A tryptophan on a β-strand, flanked by two tyrosines, is the most distinctive residue of this site on a PadR-like family transcriptional regulator from Natronobacterium texcoconense. Around it lie acidic strand residues and helices bearing arginines and other polar side chains. The binder is an antibody Fv, numbered sequentially along each chain rather than by an antibody scheme.

Target sequence: MNGGRKSMNTDSRVRTLALAILEALDRFGTLSGRVLHARVEETIPEIHPSEYAEALQRVRTLELVEEIDAGYAWLYSLTNTGVVVLEKHRSDNDLGLC

Starting design: VH: QVQLQESGPGLVAPSQSLSITCTVSGFSLTDNHVNWVRQPPGKGLEWLGMIKAKGKTNYNSALKSRLSISKDNSKSQVFLKMNSLHTDDTARYYCARTDLPKRLYWGQGTTVTVSS VL: DIVLTQSPASLSASVGETVTITCRASGKEDGDLAWYQQKQGKSPQLLVYYADKLEDGVPSRFSGSGSGTQYSLKINSLQPDDFGSYYCQHSYPPYTFGGGTKLEIK

Folding the sequences together gives this model.
Amino acid sequence: MNGGRKSMNTDSRVRTLALAILEALDRFGTLSGRVLHARVEETIPEIHPSEYAEALQRVRTLELVEEIDAGYAWLYSLTNTGVVVLEKHRSDNDLGLC
Amino acid sequence: QVQLQESGPGLVAPSQSLSITCTVSGFSLTDNHVNWVRQPPGKGLEWLGMIKAKGKTNYNSALKSRLSISKDNSKSQVFLKMNSLHTDDTARYYCARTDLPKRLYWGQGTTVTVSS
Amino acid sequence: DIVLTQSPASLSASVGETVTITCRASGKEDGDLAWYQQKQGKSPQLLVYYADKLEDGVPSRFSGSGSGTQYSLKINSLQPDDFGSYYCQHSYPPYTFGGGTKLEIK
Repeated sequence: MNGGRKSMNTDSRVRTLALAILEALDRFGTLSGRVLHARVEETIPEIHPSEYAEALQRVRTLELVEEIDAGYAWLYSLTNTGVVVLEKHRSDNDLGLC
Repeated sequence: QVQLQESGPGLVAPSQSLSITCTVSGFSLTDNHVNWVRQPPGKGLEWLGMIKAKGKTNYNSALKSRLSISKDNSKSQVFLKMNSLHTDDTARYYCARTDLPKRLYWGQGTTVTVSS
Repeated sequence: DIVLTQSPASLSASVGETVTITCRASGKEDGDLAWYQQKQGKSPQLLVYYADKLEDGVPSRFSGSGSGTQYSLKINSLQPDDFGSYYCQHSYPPYTFGGGTKLEIK
């Protein structure tokens, strides 16, 4: 958490993007990559492309999000693990109140 | 730093097989898809195929019968094999990493000439 | 398989001009289209992904647009470094490229 200011800010932005990705998939279900990006942009309007790519790679590598080759598009969907992680984050955030 | 480096034979005779190795660094092959693309002299880009992070492959349907893509995750290497070469297969061959959101990051390419 | 038709195939322009290159898909796309720049003797470099999102380090005078079957790359205020070839590509298998547009200095 308390790395250098630049390191903490970059990690914090990537974490924020990762959570926004999970939130969008929880709210809207399975989405294409472009639509997912647009939904995240509604809540985080200044997305840096490399930080978004890192966030999406992280949630896929952790198996919180599934990448689906639908034969006509790449689709993204929340996994069961992703749902559990998102619910735990919401619970922890409520207890942390400011 | 993401890097991809292609290494191939340079000159190959018609009817023989082509083998090219893509050596990667700065990313893991278990987490990333890698594509092969070629470009004949003075012409456009042609996608050949992809190996996915989990090992499944996709090929250009026009070339599928002649192509094989494989990898060795521990050596950070991706392999392209093309059989039954024609002079029309003369091209610069690139490997390229696909990230999420599906952007391509390219190696420098290696030139293969198919000639008698 | 999706066929991508780029136009024009070649284009001459002066520094400071604004140009538009188009890419037409033979079937509807999910907007998962990319634009690449290739300078002579170099490998292609990404400019735009998801039809309208700029890659890191790409000048804001580049912009992409479109959806469905019609896509465009616009270059405002051309600079000497912008001359080269441009390719569109749909970004899922098969990863078809457009035929390319050569942008030459007038």

Nothing here is measured in a lab: every structure and every outcome is computed.

## Design 1

The swaps are light-chain G31P, Y50R and E55L. Y50, in CDR-L2, packs against the target's helical G33, R34 and H37, while G31 and E55 only graze R34 and P49.

The design ranks far worse than the start, with no reliable pose. An arginine beside R34 may be repelled, and proline may strain CDR-L1.

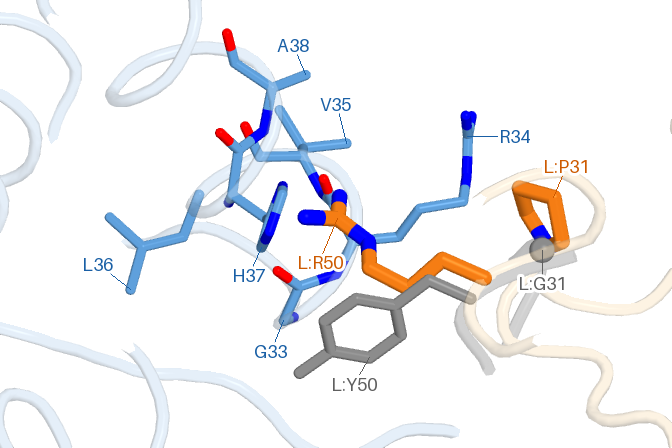
Light-chain Y50R and G31P laid onto the earlier pose near target G33, R34 and H37, with old side chains gray, new ones orange and target residues blue. The close-ups each come from a single predicted structure, whose polar contacts are dashed; the discussion ignores those that don't recur across predictions.

## Design 2

Heavy-chain K52T and L100K come with light-chain P93S. K52, in CDR-H2, forms a salt bridge with target D69 and lies against W74, as P93 does. L100, in CDR-H3, packs on target L56, R60 and Y76.

Predicted affinity decreases sharply, and the Fv cannot be placed with confidence. Threonine cannot supply the salt bridge, and lysine probably suits the leucine's partly nonpolar patch poorly.

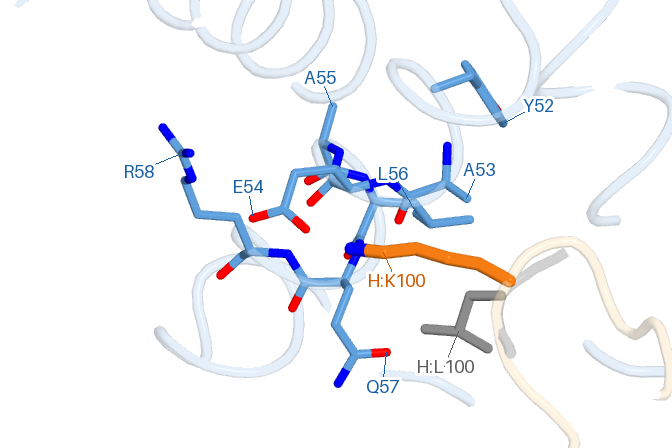
Heavy-chain L100K overlaid on the earlier pose near target A53, L56 and Q57.

## Design 3

This design combines heavy-chain K52G and N58L with light-chain K53R. K52 contacts target D69 and W74, and N58 brushes D69. K53 rests on target H37 and pairs with E41.

It is a much poorer predicted binder, without a dependable pose. Arginine preserves the charge facing E41, so removing the K52 side chain is the likelier cause.

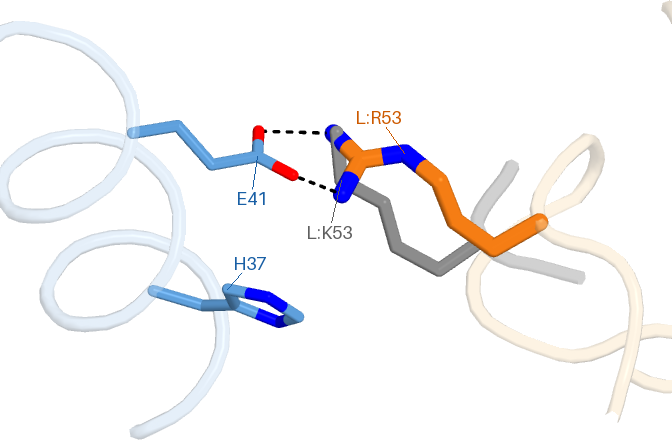
Light-chain K53R beside target H37 and E41.

## Design 4

Heavy-chain K102V joins light-chain D32E and Y95A. K102 forms a salt bridge with target E67 and packs on W74. D32 skims W74, and Y95 hydrogen-bonds to it.

The design ranks better and becomes the best design so far, so all three swaps carry forward. V102 and A95 make no lasting target contact, but the longer E32 reaches the backbone of target G33 with a hydrogen bond. Heavy-chain D31, N32 and H33 gain hydrogen bonds to target T61, Q57 and R60, respectively. Heavy-chain L100 leaves R60 and Y76, and light-chain D56 loses a hydrogen bond to S50. Smaller side chains near W74 may let the Fv settle differently, though no single swap can take the credit.

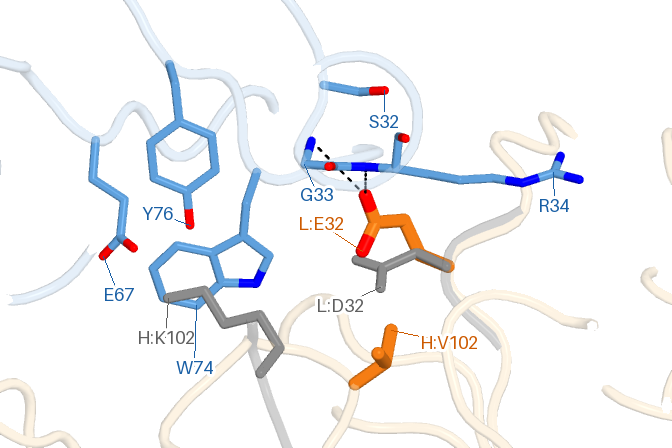
Light-chain D32E and heavy-chain K102V near target G33, E67 and W74.

## Design 5

Next come light-chain Y50E, S91Y and P93F. Y50 covers target G33, R34 and H37. In CDR-L3, S91 just reaches W74 and P93 packs against it.

These swaps are predicted to diminish binding greatly, and no pose is trustworthy. Glutamate could complement R34 but lacks a ring to pack with, while the added aromatics may crowd W74.

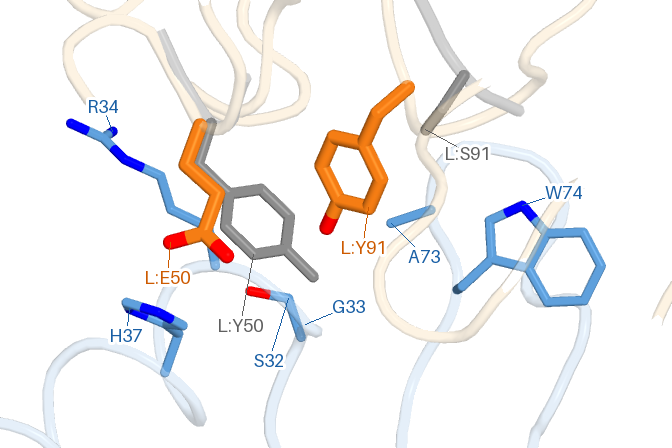
Light-chain Y50E and S91Y set onto the earlier pose near target R34, H37 and W74.

## Design 6

The heavy chain takes K52Y, D99T and P101V. K52 pairs with target D69, D99 lies against A53, and both K52 and P101 pack on W74.

The result ranks far below the best design so far, with its placement uncertain. Tyrosine gives up the charge facing D69, and losing proline may loosen CDR-H3.

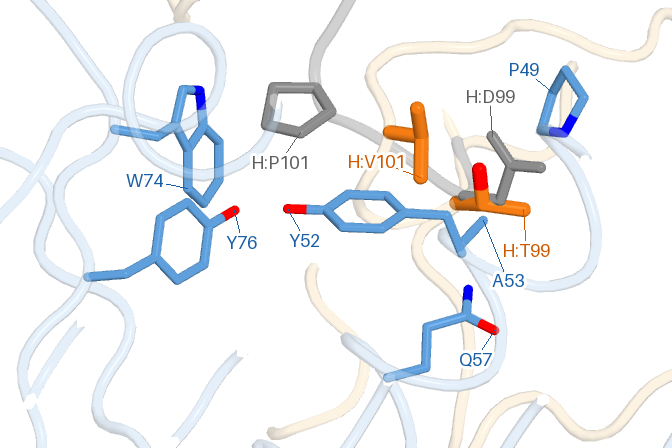
Heavy-chain P101V and D99T overlaid on the earlier pose near target A53 and W74.

## Design 7

The swaps are heavy-chain K56Y, L100F and P101R. K56 has no persistent target contact, L100 now sits against target Y52 and A53, and P101 against W74.

Predicted affinity falls steeply, and no convincing pose emerges. Phenylalanine and arginine may be too bulky for this closely packed stretch of CDR-H3.

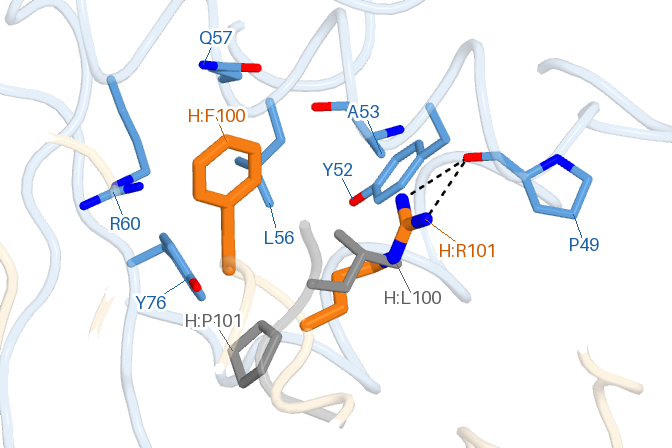
Heavy-chain L100F and P101R near target Y52, A53 and Y76.

## Design 8

The light chain receives K28N, D30K and K53R. In CDR-L1, K28 packs on target Y72, while D30 lightly touches R34, Y72 and A73. K53 lies on target H37 and forms a salt bridge with E41.

This is a better predicted binder, and its three swaps pass into the new best design so far. N28 lets go of the target, but K30 takes over the packing on Y72 and hydrogen-bonds to R34 through its own backbone. R53 keeps the E41 salt bridge without packing on H37, which gains a hydrogen bond from light-chain Y50. Heavy-chain D99 adds a backbone hydrogen bond to Q57. Light-chain Y50 loses its packing on G33, and Y92 its packing on D69.

Lysine's long chain may suit the Y72 ring better than aspartate does, though the swaps are not separated. K53R also appears in design 3, which suggests that the heavy-chain swaps caused that loss.

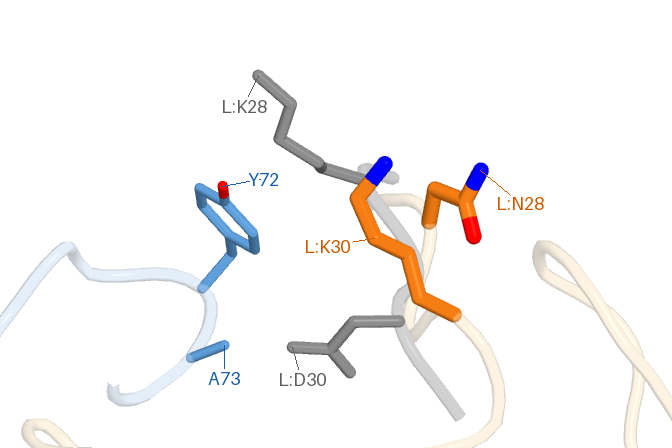
Light-chain D30K and K28N beside target Y72 and A73.

## Design 9

Heavy-chain D99S and P101A accompany light-chain G31H. D99 touches target A53 and bonds through its backbone to Q57. P101 packs on W74, and G31 grazes R34.

The design ranks much worse and has no settled pose. Even a small replacement for P101 may cost CDR-H3 its shape, or histidine may not fit where glycine sat.

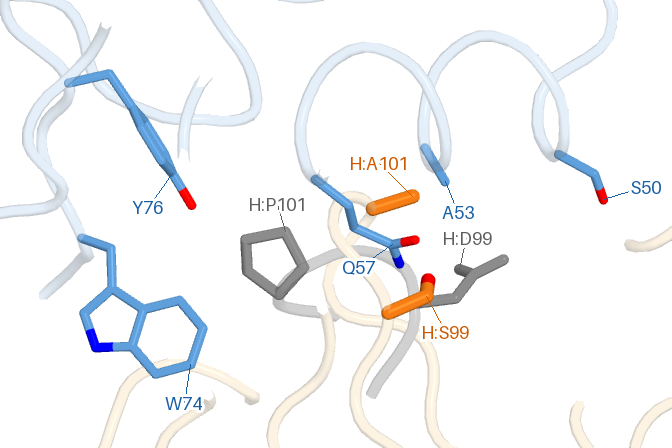
Heavy-chain D99S and P101A laid onto the earlier pose near target A53, Q57 and W74.

## Design 10

Here the swaps are light-chain E32S, Y50R and Y92N. E32 packs on target R34 and hydrogen-bonds to its backbone. Y50 contacts R34 and H37, and Y92 spans the Y72, A73 and W74 turn.

A large drop in affinity is predicted, with no credible pose. Two rings disappear and the surface facing R34 becomes more positive, both plausible costs.

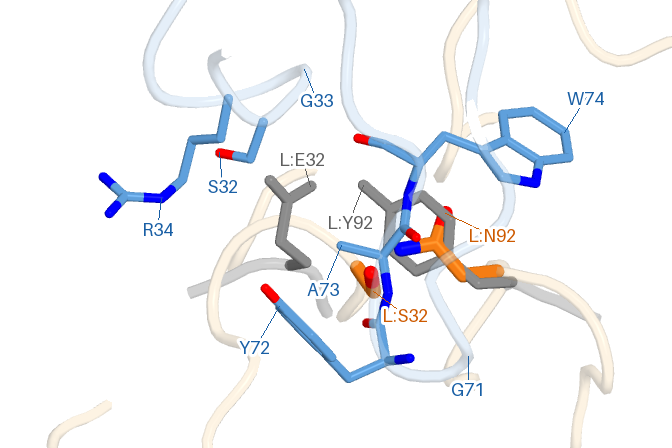
Light-chain Y92N and E32S set onto the earlier pose near target R34, Y72 and W74.

## Design 11

Heavy-chain N32D is combined with light-chain Y50T and R53A. N32 hydrogen-bonds to target Q57, Y50 engages R34 and H37, and R53 pairs with E41.

This predicted binder is far poorer, and its pose is unresolved. The shorter light-chain residues probably cannot reach the helix carrying H37 and E41.

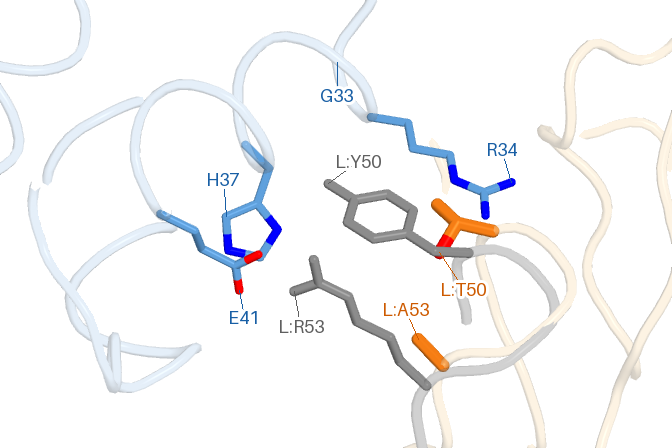
Light-chain Y50T and R53A near target R34, H37 and E41.

## Design 12

The design carries heavy-chain T30S with light-chain Y50D and Y92R. T30 only brushes target T61. Y50 lies on R34 and H37, and Y92 on Y72, A73 and W74.

It ranks far lower, lacking a reliable pose. T30S is conservative and peripheral, so suspicion falls on trading both tyrosines for charged residues.

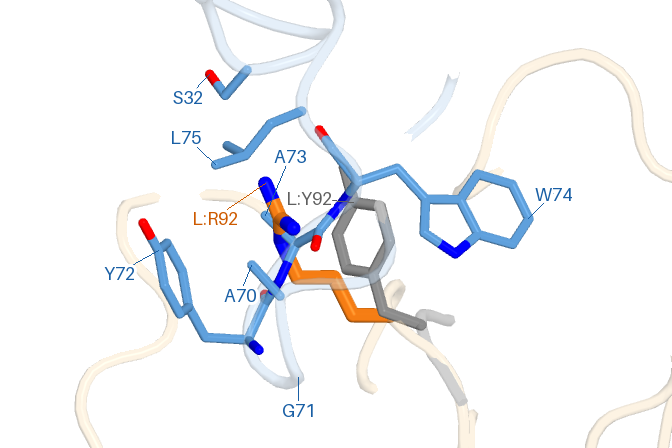
Light-chain Y92R overlaid on the earlier pose near target Y72, A73 and W74.

## Design 13

Heavy-chain N32D and L104M come with light-chain P93S. N32 hydrogen-bonds to target Q57, L104 makes no steady contact, and P93 packs on W74.

Predicted affinity decreases, though not drastically. D32 keeps the Q57 hydrogen bond and packs against that residue, while M104 stays clear of the target. S93 exchanges W74 packing for a hydrogen bond to D69, and heavy-chain D99 loses its backbone bond to Q57. The new polar contact may not repay those losses.

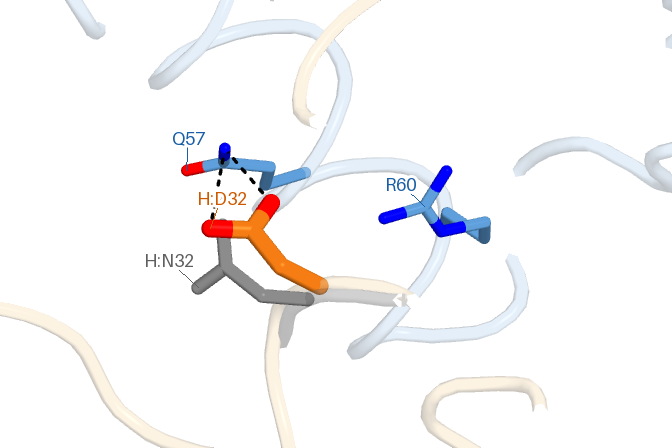
Heavy-chain N32D beside target Q57 and R60.

## Design 14

Heavy-chain N32D now joins light-chain Y50H and D56S. N32 bonds to target Q57, Y50 packs on R34 and H37 and hydrogen-bonds to the latter, and D56 skims H48.

The swaps are predicted to diminish binding severely, leaving the pose in doubt. N32D is compatible with a defined pose in design 13 and D56 contributes little contact, so Y50H is the likeliest cause. Histidine's smaller ring may lack tyrosine's reach.

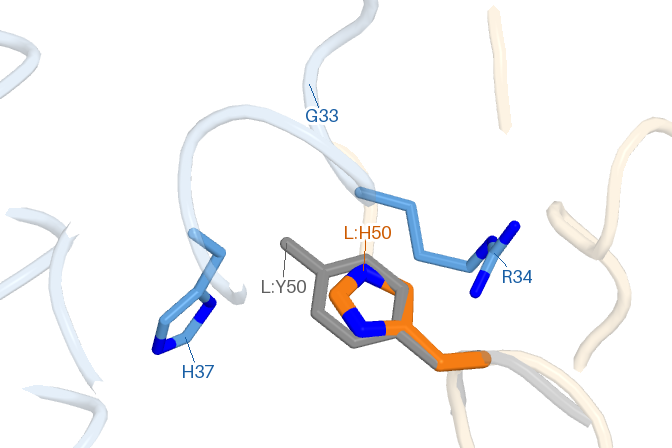
Light-chain Y50H laid onto the earlier pose near target G33, R34 and H37.

## Design 15

Heavy-chain D31H and N32D are paired with light-chain Y50K. D31 hydrogen-bonds to target T61 and, through its backbone, to R60. N32 bonds to Q57, and Y50 lies against R34 and H37.

The design ranks far worse, with no dependable placement. Positive, negative and neutral replacements for Y50 have all accompanied large losses, which points to the tyrosine's fit more than to charge.

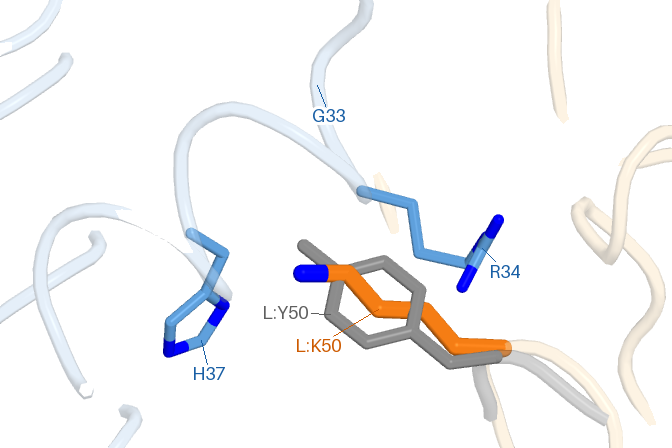
Light-chain Y50K set onto the earlier pose near target G33, R34 and H37.

## Design 16

The heavy chain takes D31R, H33Y and K52A. D31 bonds to target R60 and T61, and H33 to R60 and E67. K52 now forms salt bridges with E67 and D69. Both H33 and K52 pack on W74.

The result is a much poorer predicted binder. R31 retains the backbone bond to R60 and pairs with target E54, but sits near the like-charged R58 and merely packs on T61. Y33 keeps its E67 and W74 contacts but packs on R60 without a hydrogen bond. A52 loses touch with the target.

Light-chain D52 gains a salt bridge to R34 and Y92 a hydrogen bond to D69, while K30 and E32 lose their hydrogen bonds to R34. Leaving the acidic strand without K52 probably outweighs the gains, consistent with the earlier swaps there.

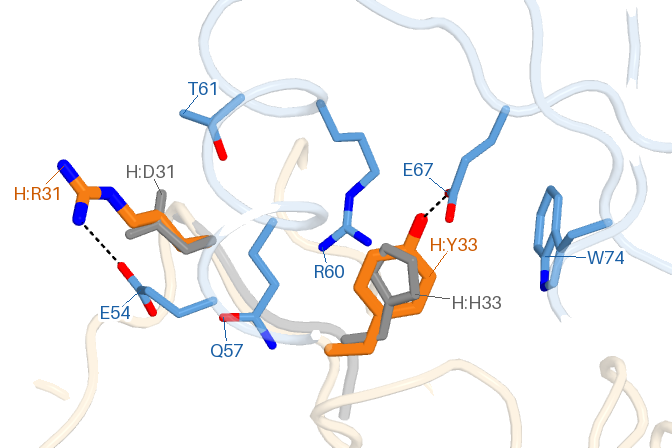
Heavy-chain D31R and H33Y among target E54, R60, T61, E67 and W74.

## Design 17

Heavy-chain K54A and D99Y accompany light-chain Y92V. K54 grazes target R60 and E63. D99 touches A53 and bonds through its backbone to Q57, and Y92 covers Y72, A73 and W74.

Predicted affinity decreases greatly. A54 makes no steady contact, Y99 keeps A53 but loses Q57, and V92 touches the same residues as the tyrosine. Heavy-chain N32 also loses its Q57 bond, and K52 its E67 salt bridge. Heavy-chain L100 shifts from Y52 to L56, D31 packs on T61, and R103 bonds to the P49 backbone. The lost polar contacts and valine's smaller surface may both matter.

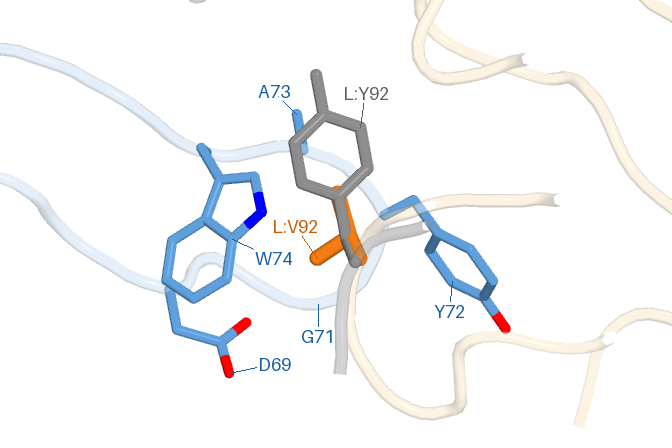
Light-chain Y92V beside target Y72, A73 and W74.

## Design 18

The swaps are heavy-chain T30S and P101F with light-chain R53H. T30 brushes target T61, P101 packs on W74, and R53 pairs with E41.

Against the best design so far, this one ranks far worse and cannot be placed reliably. Phenylalanine may disturb the CDR-H3 shape that proline supports, and a short, mostly neutral histidine is a weak partner for E41.

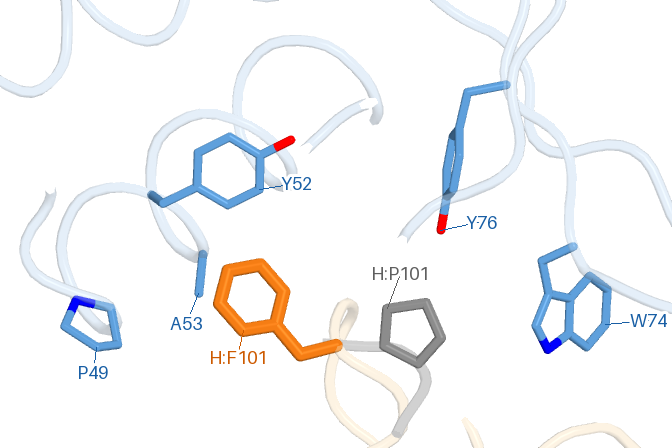
Heavy-chain P101F near target Y52, W74 and Y76.

## The overall best

Design 8 is the overall best, carrying heavy-chain K102V and light-chain K28N, D30K, D32E, K53R and Y95A. It ranks far better than the start, and its predicted interface is moderately confident.

Final design: VH: QVQLQESGPGLVAPSQSLSITCTVSGFSLTDNHVNWVRQPPGKGLEWLGMIKAKGKTNYNSALKSRLSISKDNSKSQVFLKMNSLHTDDTARYYCARTDLPVRLYWGQGTTVTVSS VL: DIVLTQSPASLSASVGETVTITCRASGNEKGELAWYQQKQGKSPQLLVYYADRLEDGVPSRFSGSGSGTQYSLKINSLQPDDFGSYYCQHSYPPATFGGGTKLEIK

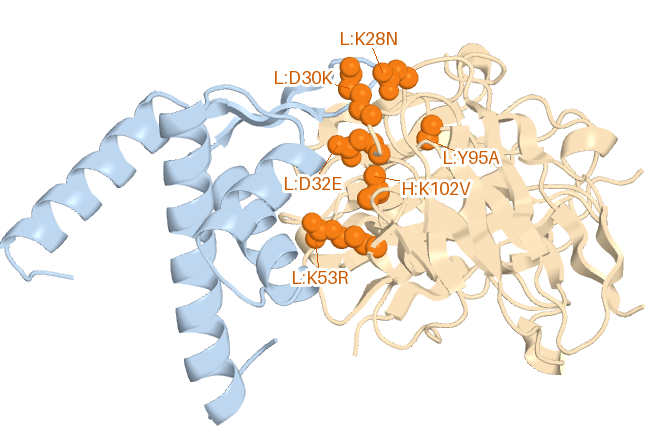
The whole final complex, with the target pale blue, the binder pale orange and side chains that differ from the start as orange spheres.

## What this target wants

The predictions favor close packing around target W74 from heavy-chain H33, M50, K52 and P101 and light-chain Y92 and P93. They also favor positive side chains facing the target's acids: heavy-chain K52 at E67 and D69, heavy-chain K56 at D69, and light-chain R53 at E41. Not every contact is needed, since heavy-chain K102 and light-chain Y95 give up theirs in a design that ranks better.

At target R34 and H37, the preferred arrangement is a tyrosine at light-chain 50, supported by light-chain E32 and by K30, which also lies on Y72. Along the helix from Y52 to T61, it is the hydrogen bonding of heavy-chain D31, N32, H33 and D99, with a medium-sized nonpolar residue, L100, against Y52 and A53.

The predictions argue against replacing light-chain Y50 or Y92, or heavy-chain K52 or P101, and against adding bulk to CDR-H3 or CDR-L3. Every design that does so ranks far worse, although each carries other swaps, so these preferences are inferred from recurring patterns.